# Sequence changes in a minibinder against a YolD-like protein

The target was a YolD-like family protein from Paenibacillus.

Target sequence: MAAVPKPSKSKQTENIRPKLDEFTQEEIAEKLREAQESHKPIFISAWRREPFKGEVIELDGQTQRIHIRRGYDDTVKIPFKDILKVDDPGE

Starting binder sequence: SNRRASRVQRELVRYARRGGNAEIVEDIVSLIERAKAGEMGLYNAKFFATVGIEKLFGKGTPEARRAERILRRAIRAIRENQREEAAAAQ

Predicted structure:
């Protein structure tokens, strides 16, 4: 048995939900509410998902999910707590 | 205990009923009750309760801002109770 001395990285961000500071939480919340009202596209970064662009069409409190339309007949539902960042699409 | 949070919650409900939509008020109550019970994170509860307030009163209106201030006090009271319970458990 030949064990290669390979240090294991102690952190795999995909398995641990990132902790958001209060300023970041407020910024995400406000951007999502404004995006729904304006129908403005946003760029979404979410935990364990590839970043993507879309329009917020519903903020669903019953399921605690954000409904984002990415294209014709293409809507995804993301748990609100999984959203890590919201950017304007020109960023 | 959640005595302070429940007192502030009752103030919020009394005010929110002026918005004229009992179904939305019940949704807000459900969110706060789940938060008090530890069944929903405070970040989620605050966000979706704010959505409900804005549906009741309209975004940016004086009525919505007042309701949102009361909501923030309720969320703070829940957070403080959670911290007190965590400290007592050590």
């Amino acid at each position: 048995m030949a064990a290669v001395p390979k240090p294991s990285k102690s952190k795999q961000t995909e398995n641990i939900r990132p902790k958001l500071d209060e300023f970041t939480q407020e910024e995400i919340a406000e951007k999502l509410r404004e995006a729904q009202e304006s129908h403005k596209p946003i760029f979404i970064s979410a935990w364990r998902r590839e970043p993507f662009k879309g329009e917020v069409i519903e903020l669903d409190g019953q399921t605690q999910r954000i409904h984002i339309r990415r294209g014709y007949d293409d809507t995804v539902k993301i748990p609100f707590k999984d959203i890590l960042k919201v950017d304007d699409p020109g960023e | 205990s959640n005595r302070r949070a429940s007192r502030v919650q009752r103030e919020l409900v009394r005010y929110a009923r002026r918005g004229g939509n009992a179904e939305i008020v019940e949704d807000i109550v459900s969110l706060i009750e789940r938060a008090k019970a530890g069944e929903m994170g405070l970040y989620n509860a605050k966000f979706f309760a704010t959505v409900g307030i804005e549906k009741l009163f309209g975004k940016g209106t004086p009525e919505a801002r007042r309701a949102e201030r009361i909501l923030r006090r309720a969320i703070r009271a829940i957070r403080e109770n959670q911290r007190e319970e965590a400290a007592a458990a050590q």

All structures and binding outcomes described here were computed predictions, and none was measured in an experiment.

## Met40Gln/Phe47Met

The starting design served as the baseline. Its loop residue Met40 lay against target Gln64, while Phe47, in helix 3, contacted target Ala29, Leu32, Arg33, Leu59, Ile66 and Phe80. The predicted affinity conferred by Met40Gln/Phe47Met trailed that of the baseline. The mutant could not be placed reliably on the target, and the loss could not be assigned to either change from this pair alone.

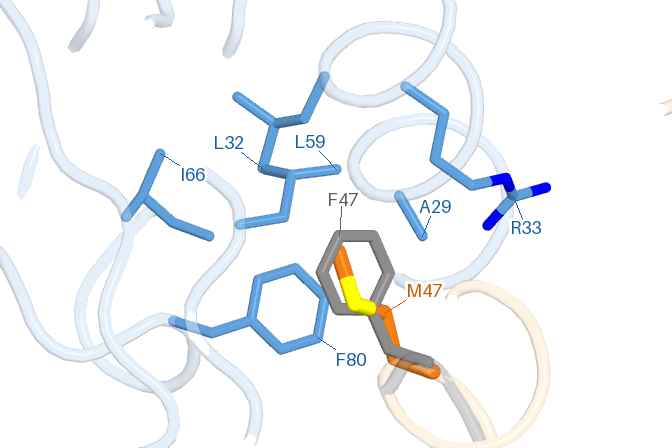
Phe47Met, with the old side chain in gray, the new one in orange, and target Ala29, Leu32, Arg33, Leu59, Ile66 and Phe80 in blue. These views use one predicted model apiece and draw its polar contacts as dashes; the description keeps to bonds found in a majority of the models.

## Arg34Trp

Arg34, in binder helix 2, only grazed target Gln62 and Gln64. With tryptophan there, predicted binding was sharply down. No dependable complex emerged, so contacts offered no explanation, although a large, rigid indole may have been hard to accommodate beside these polar residues.

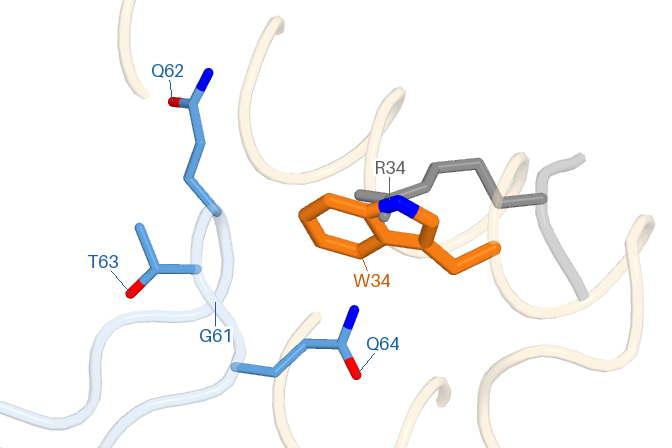
Arg34Trp beside target Gly61, Gln62, Thr63 and Gln64.

## Phe47Met

This mutant changed only binder Phe47, whose ring rested on the largely nonpolar patch around target Leu32, Ile66 and Phe80. In the Phe47Met variant, modelled recognition of the target was far poorer. Its position on the target was uncertain, perhaps because flexible methionine gives up more freedom on packing than a ring does. The earlier double mutant had lost less, suggesting that Met40Gln softened the damage.

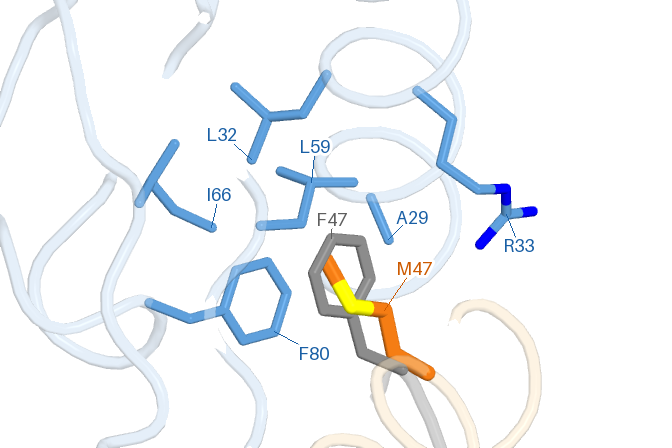
Phe47Met among target Ala29, Leu32, Arg33, Leu59, Ile66 and Phe80.

## Met40Glu

Glutamate replaced the binder's loop methionine, which leaned on target Gln64. Calculations indicated that Met40Glu strongly disfavored complex formation. They gave no trustworthy bound arrangement. A carboxylate is costly to withdraw from water, which may have made it a poor substitute for a neutral packing contact.

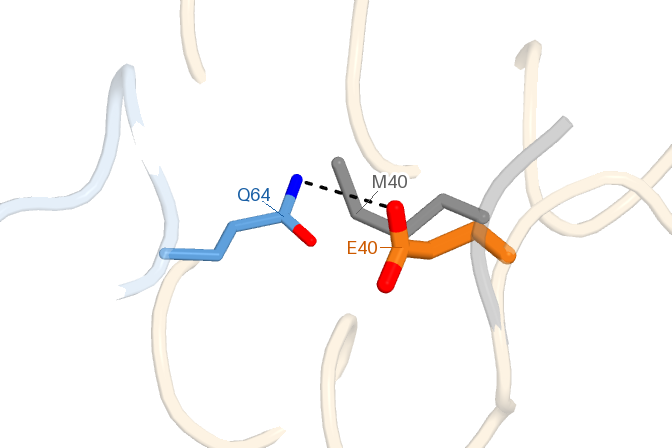
Met40Glu next to target Gln64.

## Phe47Tyr

Phe47Tyr added a hydroxyl to the binder ring that contacted target Leu32, Leu59, Ile66 and their neighbors. The expected affinity fell far below that of the baseline. The binding geometry was unresolved, but the hydroxyl plausibly lacked either room or a hydrogen-bond partner among these hydrocarbon side chains.

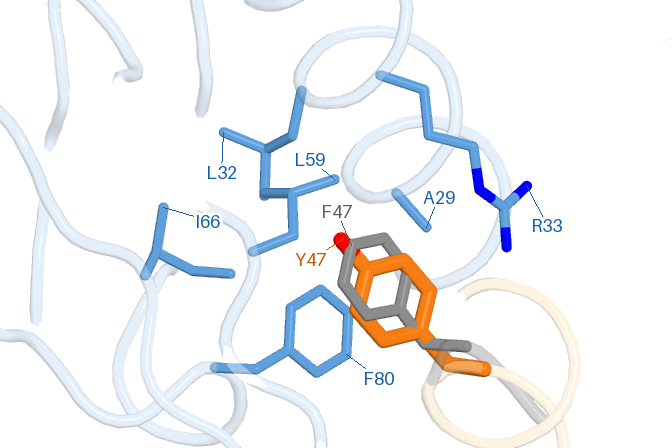
Phe47Tyr with target Ala29, Leu32, Arg33, Leu59, Ile66 and Phe80.

## Glu54Lys

Glu54, in binder helix 3, formed a salt bridge with target Arg33. When lysine reversed its charge, predicted binding was essentially flat, and the baseline was kept. Lys54 packed against target Arg33 despite their like charges, while binder Lys59 switched its salt bridge from target Glu30 to Glu37. Either the original pair contributed little or the rearrangement offset its loss.

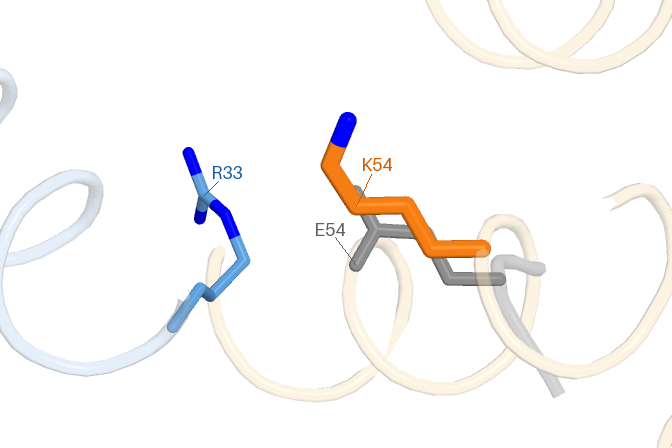
Glu54Lys alongside target Arg33.

## Phe47Asn

A small amide took the place of binder Phe47, which spanned the patch from target Ala29 to Phe80. In the Phe47Asn variant, computed recognition of the target was much poorer. No credible placement was obtained. Asparagine probably covered too little of the patch and brought polar groups to a surface with little to offer them.

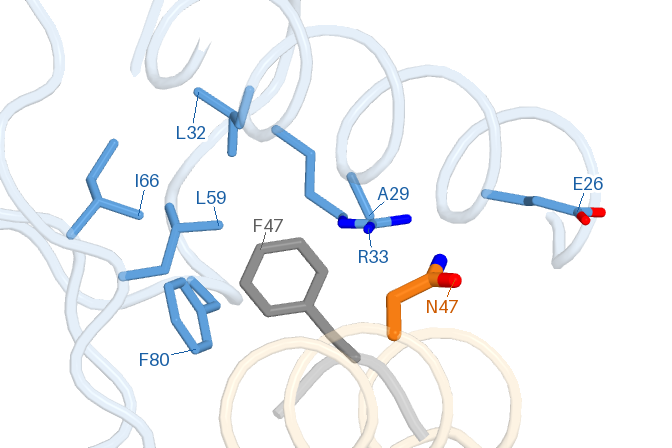
Phe47Asn with nearby target residues, including Glu26, Ala29, Leu32, Ile66 and Phe80.

## Asn44His

Asn44, in binder helix 3, packed against target Gln64 and made a hydrogen bond to it. According to the calculations, histidine here weighed heavily against complex formation. The new contacts could not be established. The bulkier, rigid imidazole may have fitted badly where the amide had sat.

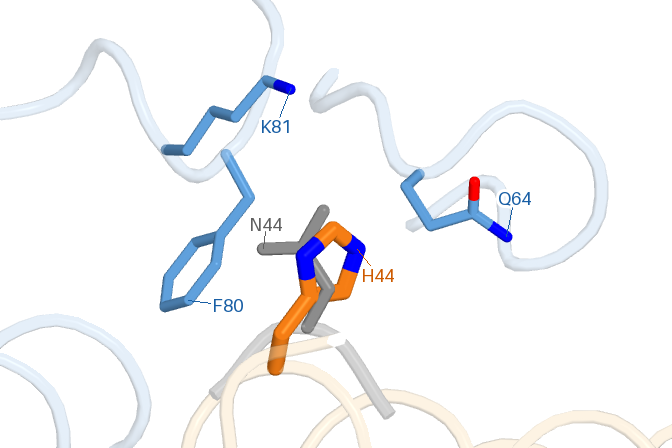
Asn44His near target Gln64, Phe80 and Lys81.

## Val51Glu

Val51, in binder helix 3, made a hydrophobic contact with target Leu59. The predicted affinity conferred by Val51Glu trailed that of the baseline by a wide margin. The mutant had no well-defined binding mode, probably because a charged group now faced a leucine that could not compensate for its lost hydration.

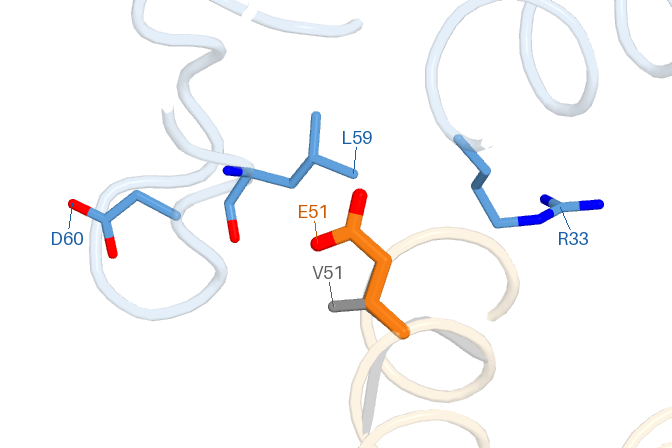
Val51Glu, superimposed on the baseline's pose, with target Arg33, Leu59 and Asp60.

## Tyr43Trp

Tyr43, in binder helix 3, lay against target Gln25 and Phe80 and formed a hydrogen bond to the Gln25 backbone. The prediction for Tyr43Trp was a steep drop in binding. No reliable structure of the complex resulted. Tryptophan lacks the hydroxyl and is broader than tyrosine, so crowding was a plausible contributor.

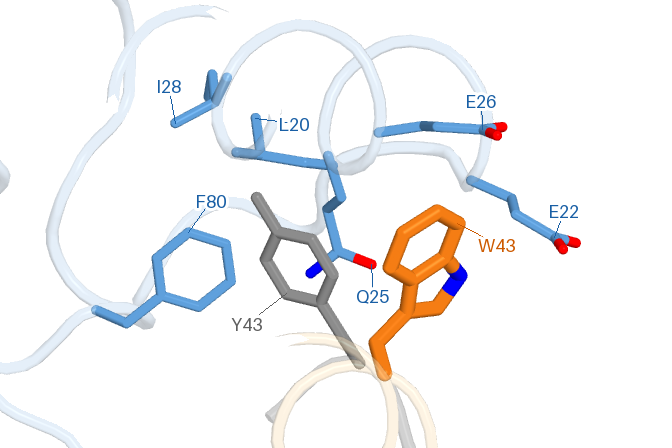
Tyr43Trp with target Leu20, Glu22, Gln25, Glu26, Ile28 and Phe80.

## Arg34Gln

Glutamine replaced binder Arg34, which brushed target Gln62 and Gln64. In this variant, predicted recognition of the target was intact but no better, so the baseline stood. Gln34 retained a glancing contact with target Gln64. The positive charge thus seemed dispensable, and the tryptophan penalty more likely reflected bulk or hydrophobicity.

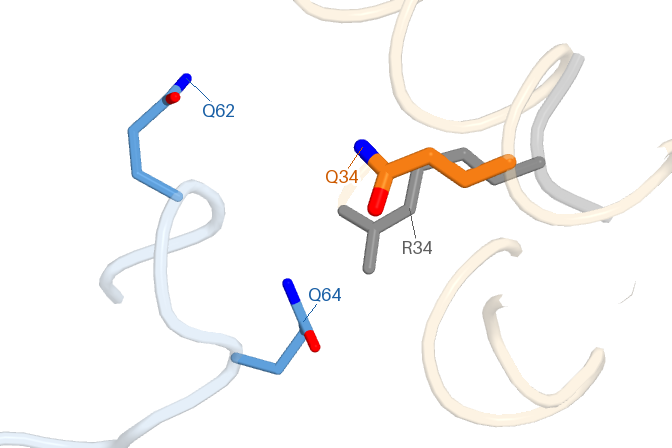
Arg34Gln beside target Gln62 and Gln64.

## Phe48Tyr/Lys59Glu

Phe48, in binder helix 3, covered target Leu59, Asp60, Gly61, Gln64, Ile66 and Phe80. The binder's loop residue Lys59 paired with target Glu30 and lay near the like charge of target Arg33. Calculations indicated that Phe48Tyr/Lys59Glu greatly disfavored complex formation. The partners had no convincing arrangement together. A buried hydroxyl or repulsion from target glutamates could have been responsible, but neither change was tested alone.

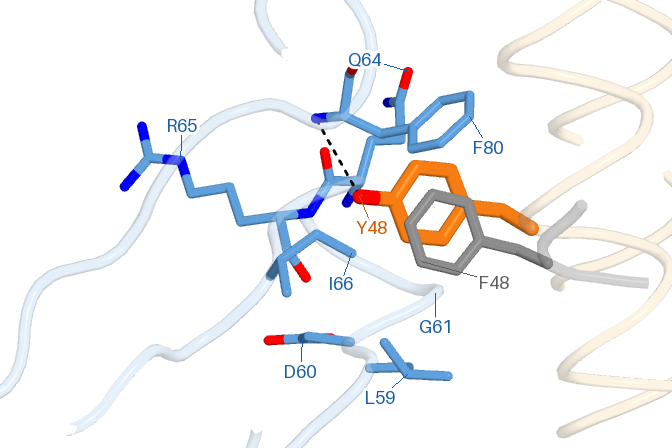
Phe48Tyr with surrounding target residues, including Leu59, Gly61, Gln64, Ile66 and Phe80.

## Phe47Glu

Phe47Glu put an acid where the binder's ring had met target Arg33 and the nonpolar cluster around Leu32 and Ile66. Its computed affinity lagged far behind that of the baseline. The bound orientation was left in doubt. Any attraction to target Arg33 was presumably outweighed by the cost of burying a charge.

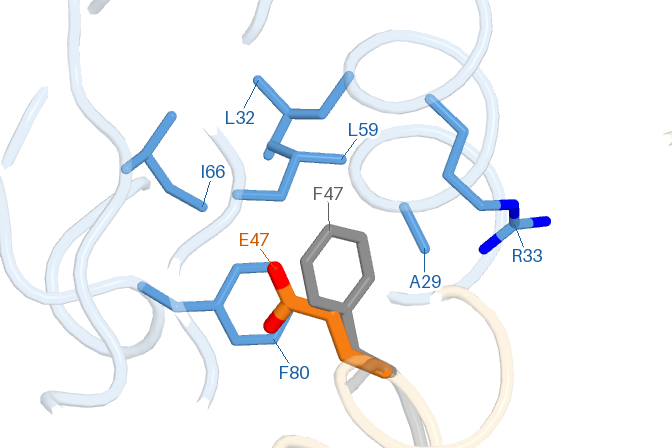
Phe47Glu, overlaid on the baseline's pose, with target Ala29, Leu32, Arg33, Leu59, Ile66 and Phe80.

## Tyr43Phe

This change removed the hydroxyl from binder Tyr43, the residue hydrogen-bonded to the backbone of target Gln25. Predicted binding was down. Phe43 contacted target Gln25, Glu26, Ala29 and Phe80, binder Asn44 reached target Phe80, and binder Lys59 traded target Glu30 for Glu37. In this setting, the added packing apparently did not repay the missing hydrogen bond.

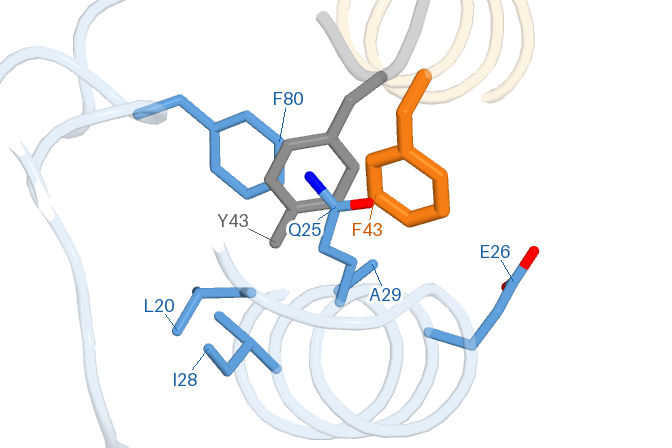
Tyr43Phe with target Leu20, Gln25, Glu26, Ile28, Ala29 and Phe80.

## Met40Asn/Phe47Met

Binder Met40 touched target Gln64, and binder Phe47 occupied the patch around target Leu32 and Phe80. In the Met40Asn/Phe47Met variant, modelled recognition was poorer. The complex was too uncertain for its contacts to be read. As with glutamine, an amide at position 40 appeared to lessen the penalty of Phe47Met alone, for reasons that remained unclear.

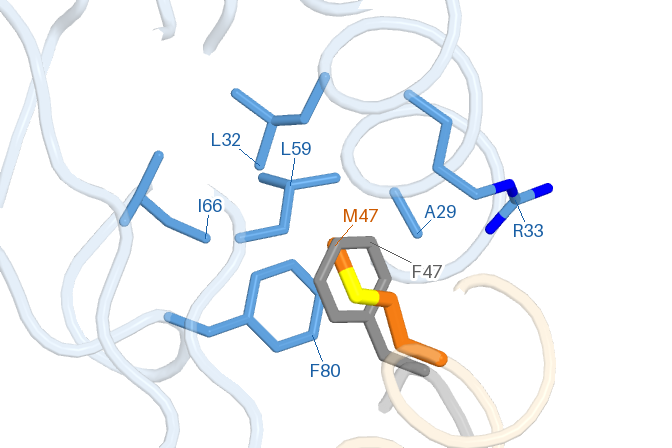
The Phe47Met change of this pair, with target Ala29, Leu32, Arg33, Leu59, Ile66 and Phe80.

## Phe48His

Histidine replaced binder Phe48, which lay across target Leu59, Ile66, Phe80 and the loop at Gly61. The change was calculated to disfavor complex formation severely. No secure placement was found. Because histidine is also a flat ring, the result suggested that this site depended on the size and hydrophobicity of phenylalanine.

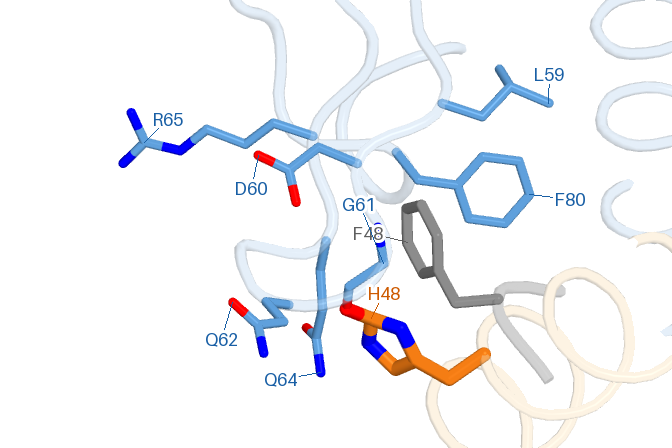
Phe48His with target residues including Leu59, Asp60, Gly61, Gln64 and Phe80.

## Gly52Phe

Gly52, in binder helix 3, had no persistent contact with the target. The predicted affinity conferred by Gly52Phe far exceeded that of the starting design, and this mutant became the baseline.

Phe52 rested on target Gly61, binder Asp27 gained a hydrogen bond to target Gln62, and binder Lys59 moved its salt bridge from target Glu30 to Glu37. Binder Asn44 lost its hydrogen bond to target Gln64, and binder Phe48 left target Leu59. A glycine leaves its backbone accessible, so the target loop probably offered the ring a good packing surface. Replacing the binder's own glycine may also have steadied helix 3.

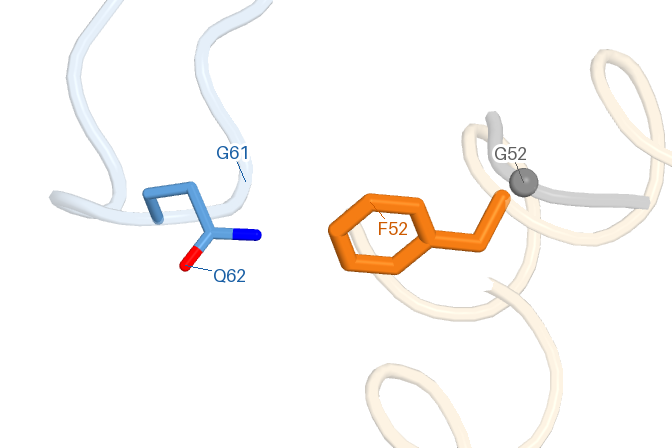
Gly52Phe beside target Gly61 and Gln62.

## Asn44Glu/Phe47Leu

In the Gly52Phe baseline, binder Asn44 touched target Gln64 and Phe80, and binder Phe47 still contacted target Ala29, Leu32, Arg33, Leu59, Ile66 and Phe80. For Asn44Glu/Phe47Leu, predicted binding was up, and both changes were carried forward.

Glu44 kept the same partners, while Leu47 reached only target Ala29, Arg33 and Phe80. Binder Phe48 regained target Leu59. Binder Tyr43 picked up target Glu22 and Glu26 but lost its Phe80 contact and its hydrogen bond to the Gln25 backbone. The salt bridge from binder Lys46 to target Glu26 also disappeared. Compact, nonpolar leucine may have let the helix settle differently, but the contributions of the two changes could not be separated.

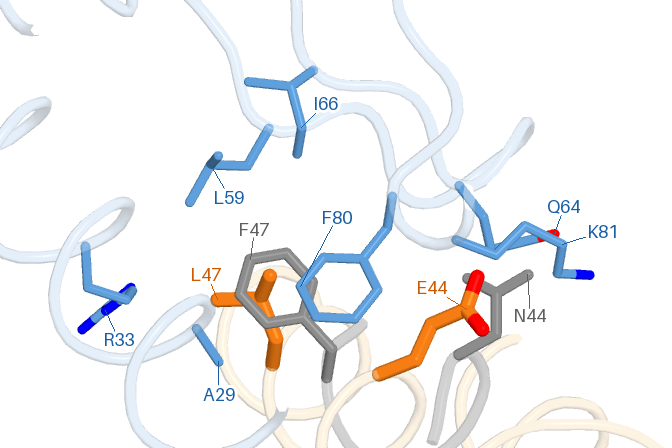
Asn44Glu/Phe47Leu with target Ala29, Arg33, Leu59, Gln64, Ile66, Phe80 and Lys81.

## Tyr43Val

In the Asn44Glu/Phe47Leu/Gly52Phe baseline, binder Tyr43 lay against target Glu22, Gln25 and Glu26. In the Tyr43Val variant, predicted recognition of the target was better, and the change was kept.

Val43 preserved those contacts and added target Phe80. Binder Lys46 recovered its salt bridge with target Glu26, and Arg79, in binder helix 4, formed one with target Glu22. Since tyrosine had already lost its hydrogen bond, removing it probably cost little, and the smaller side chain may have allowed the charged pairs to approach.

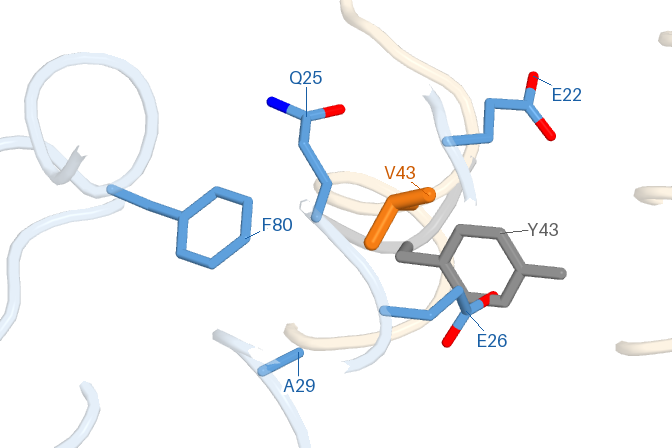
Tyr43Val with target Glu22, Gln25, Glu26, Ala29 and Phe80.

## Tyr43Val/Asn44Glu/Phe47Leu/Gly52Phe

The best design overall combined these four changes. It was predicted to bind far better than the starting design, and its interface was modelled with confidence.

Final binder sequence: SNRRASRVQRELVRYARRGGNAEIVEDIVSLIERAKAGEMGLVEAKLFATVFIEKLFGKGTPEARRAERILRRAIRAIRENQREEAAAAQ

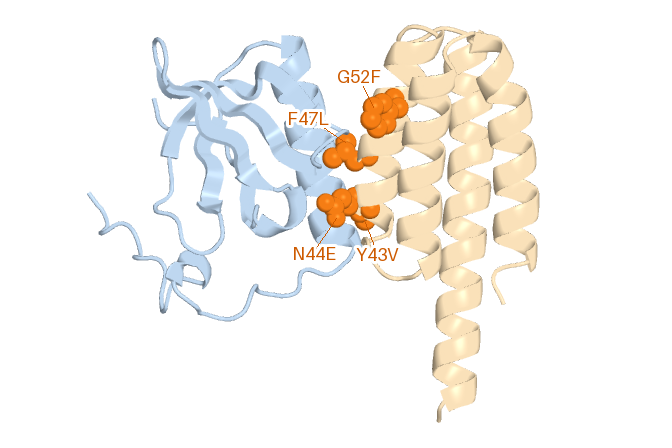
The whole final complex, with the target in pale blue, the binder in pale orange and the side chains that differ from the start as orange spheres.

The predictions favored a hydrophobic face on binder helix 3: phenylalanine at 48 over target Leu59, Ile66 and Phe80, valine at 51 against target Leu59, and phenylalanine at 52 on target Gly61. Position 47 suited phenylalanine or, alongside Glu44 and Phe52, leucine. At 43, tyrosine was preferred to other rings while it made its hydrogen bond, whereas valine did better in a baseline lacking that bond.

Polar contacts bordered this face. Binder Asp27 and Arg34 hydrogen-bonded to target Gln62 and Gln64, while binder Lys46, Glu54, Lys59 and Arg79 paired with target Glu26, Arg33, Glu37 and Glu22, respectively. The charges at binder positions 34 and 54 appeared dispensable in the starting design.

In that same background, the predictions argued against polar or charged side chains at 47, 48 and 51, methionine at 47, glutamate at 40, histidine at 44, and tryptophan at 34 or 43.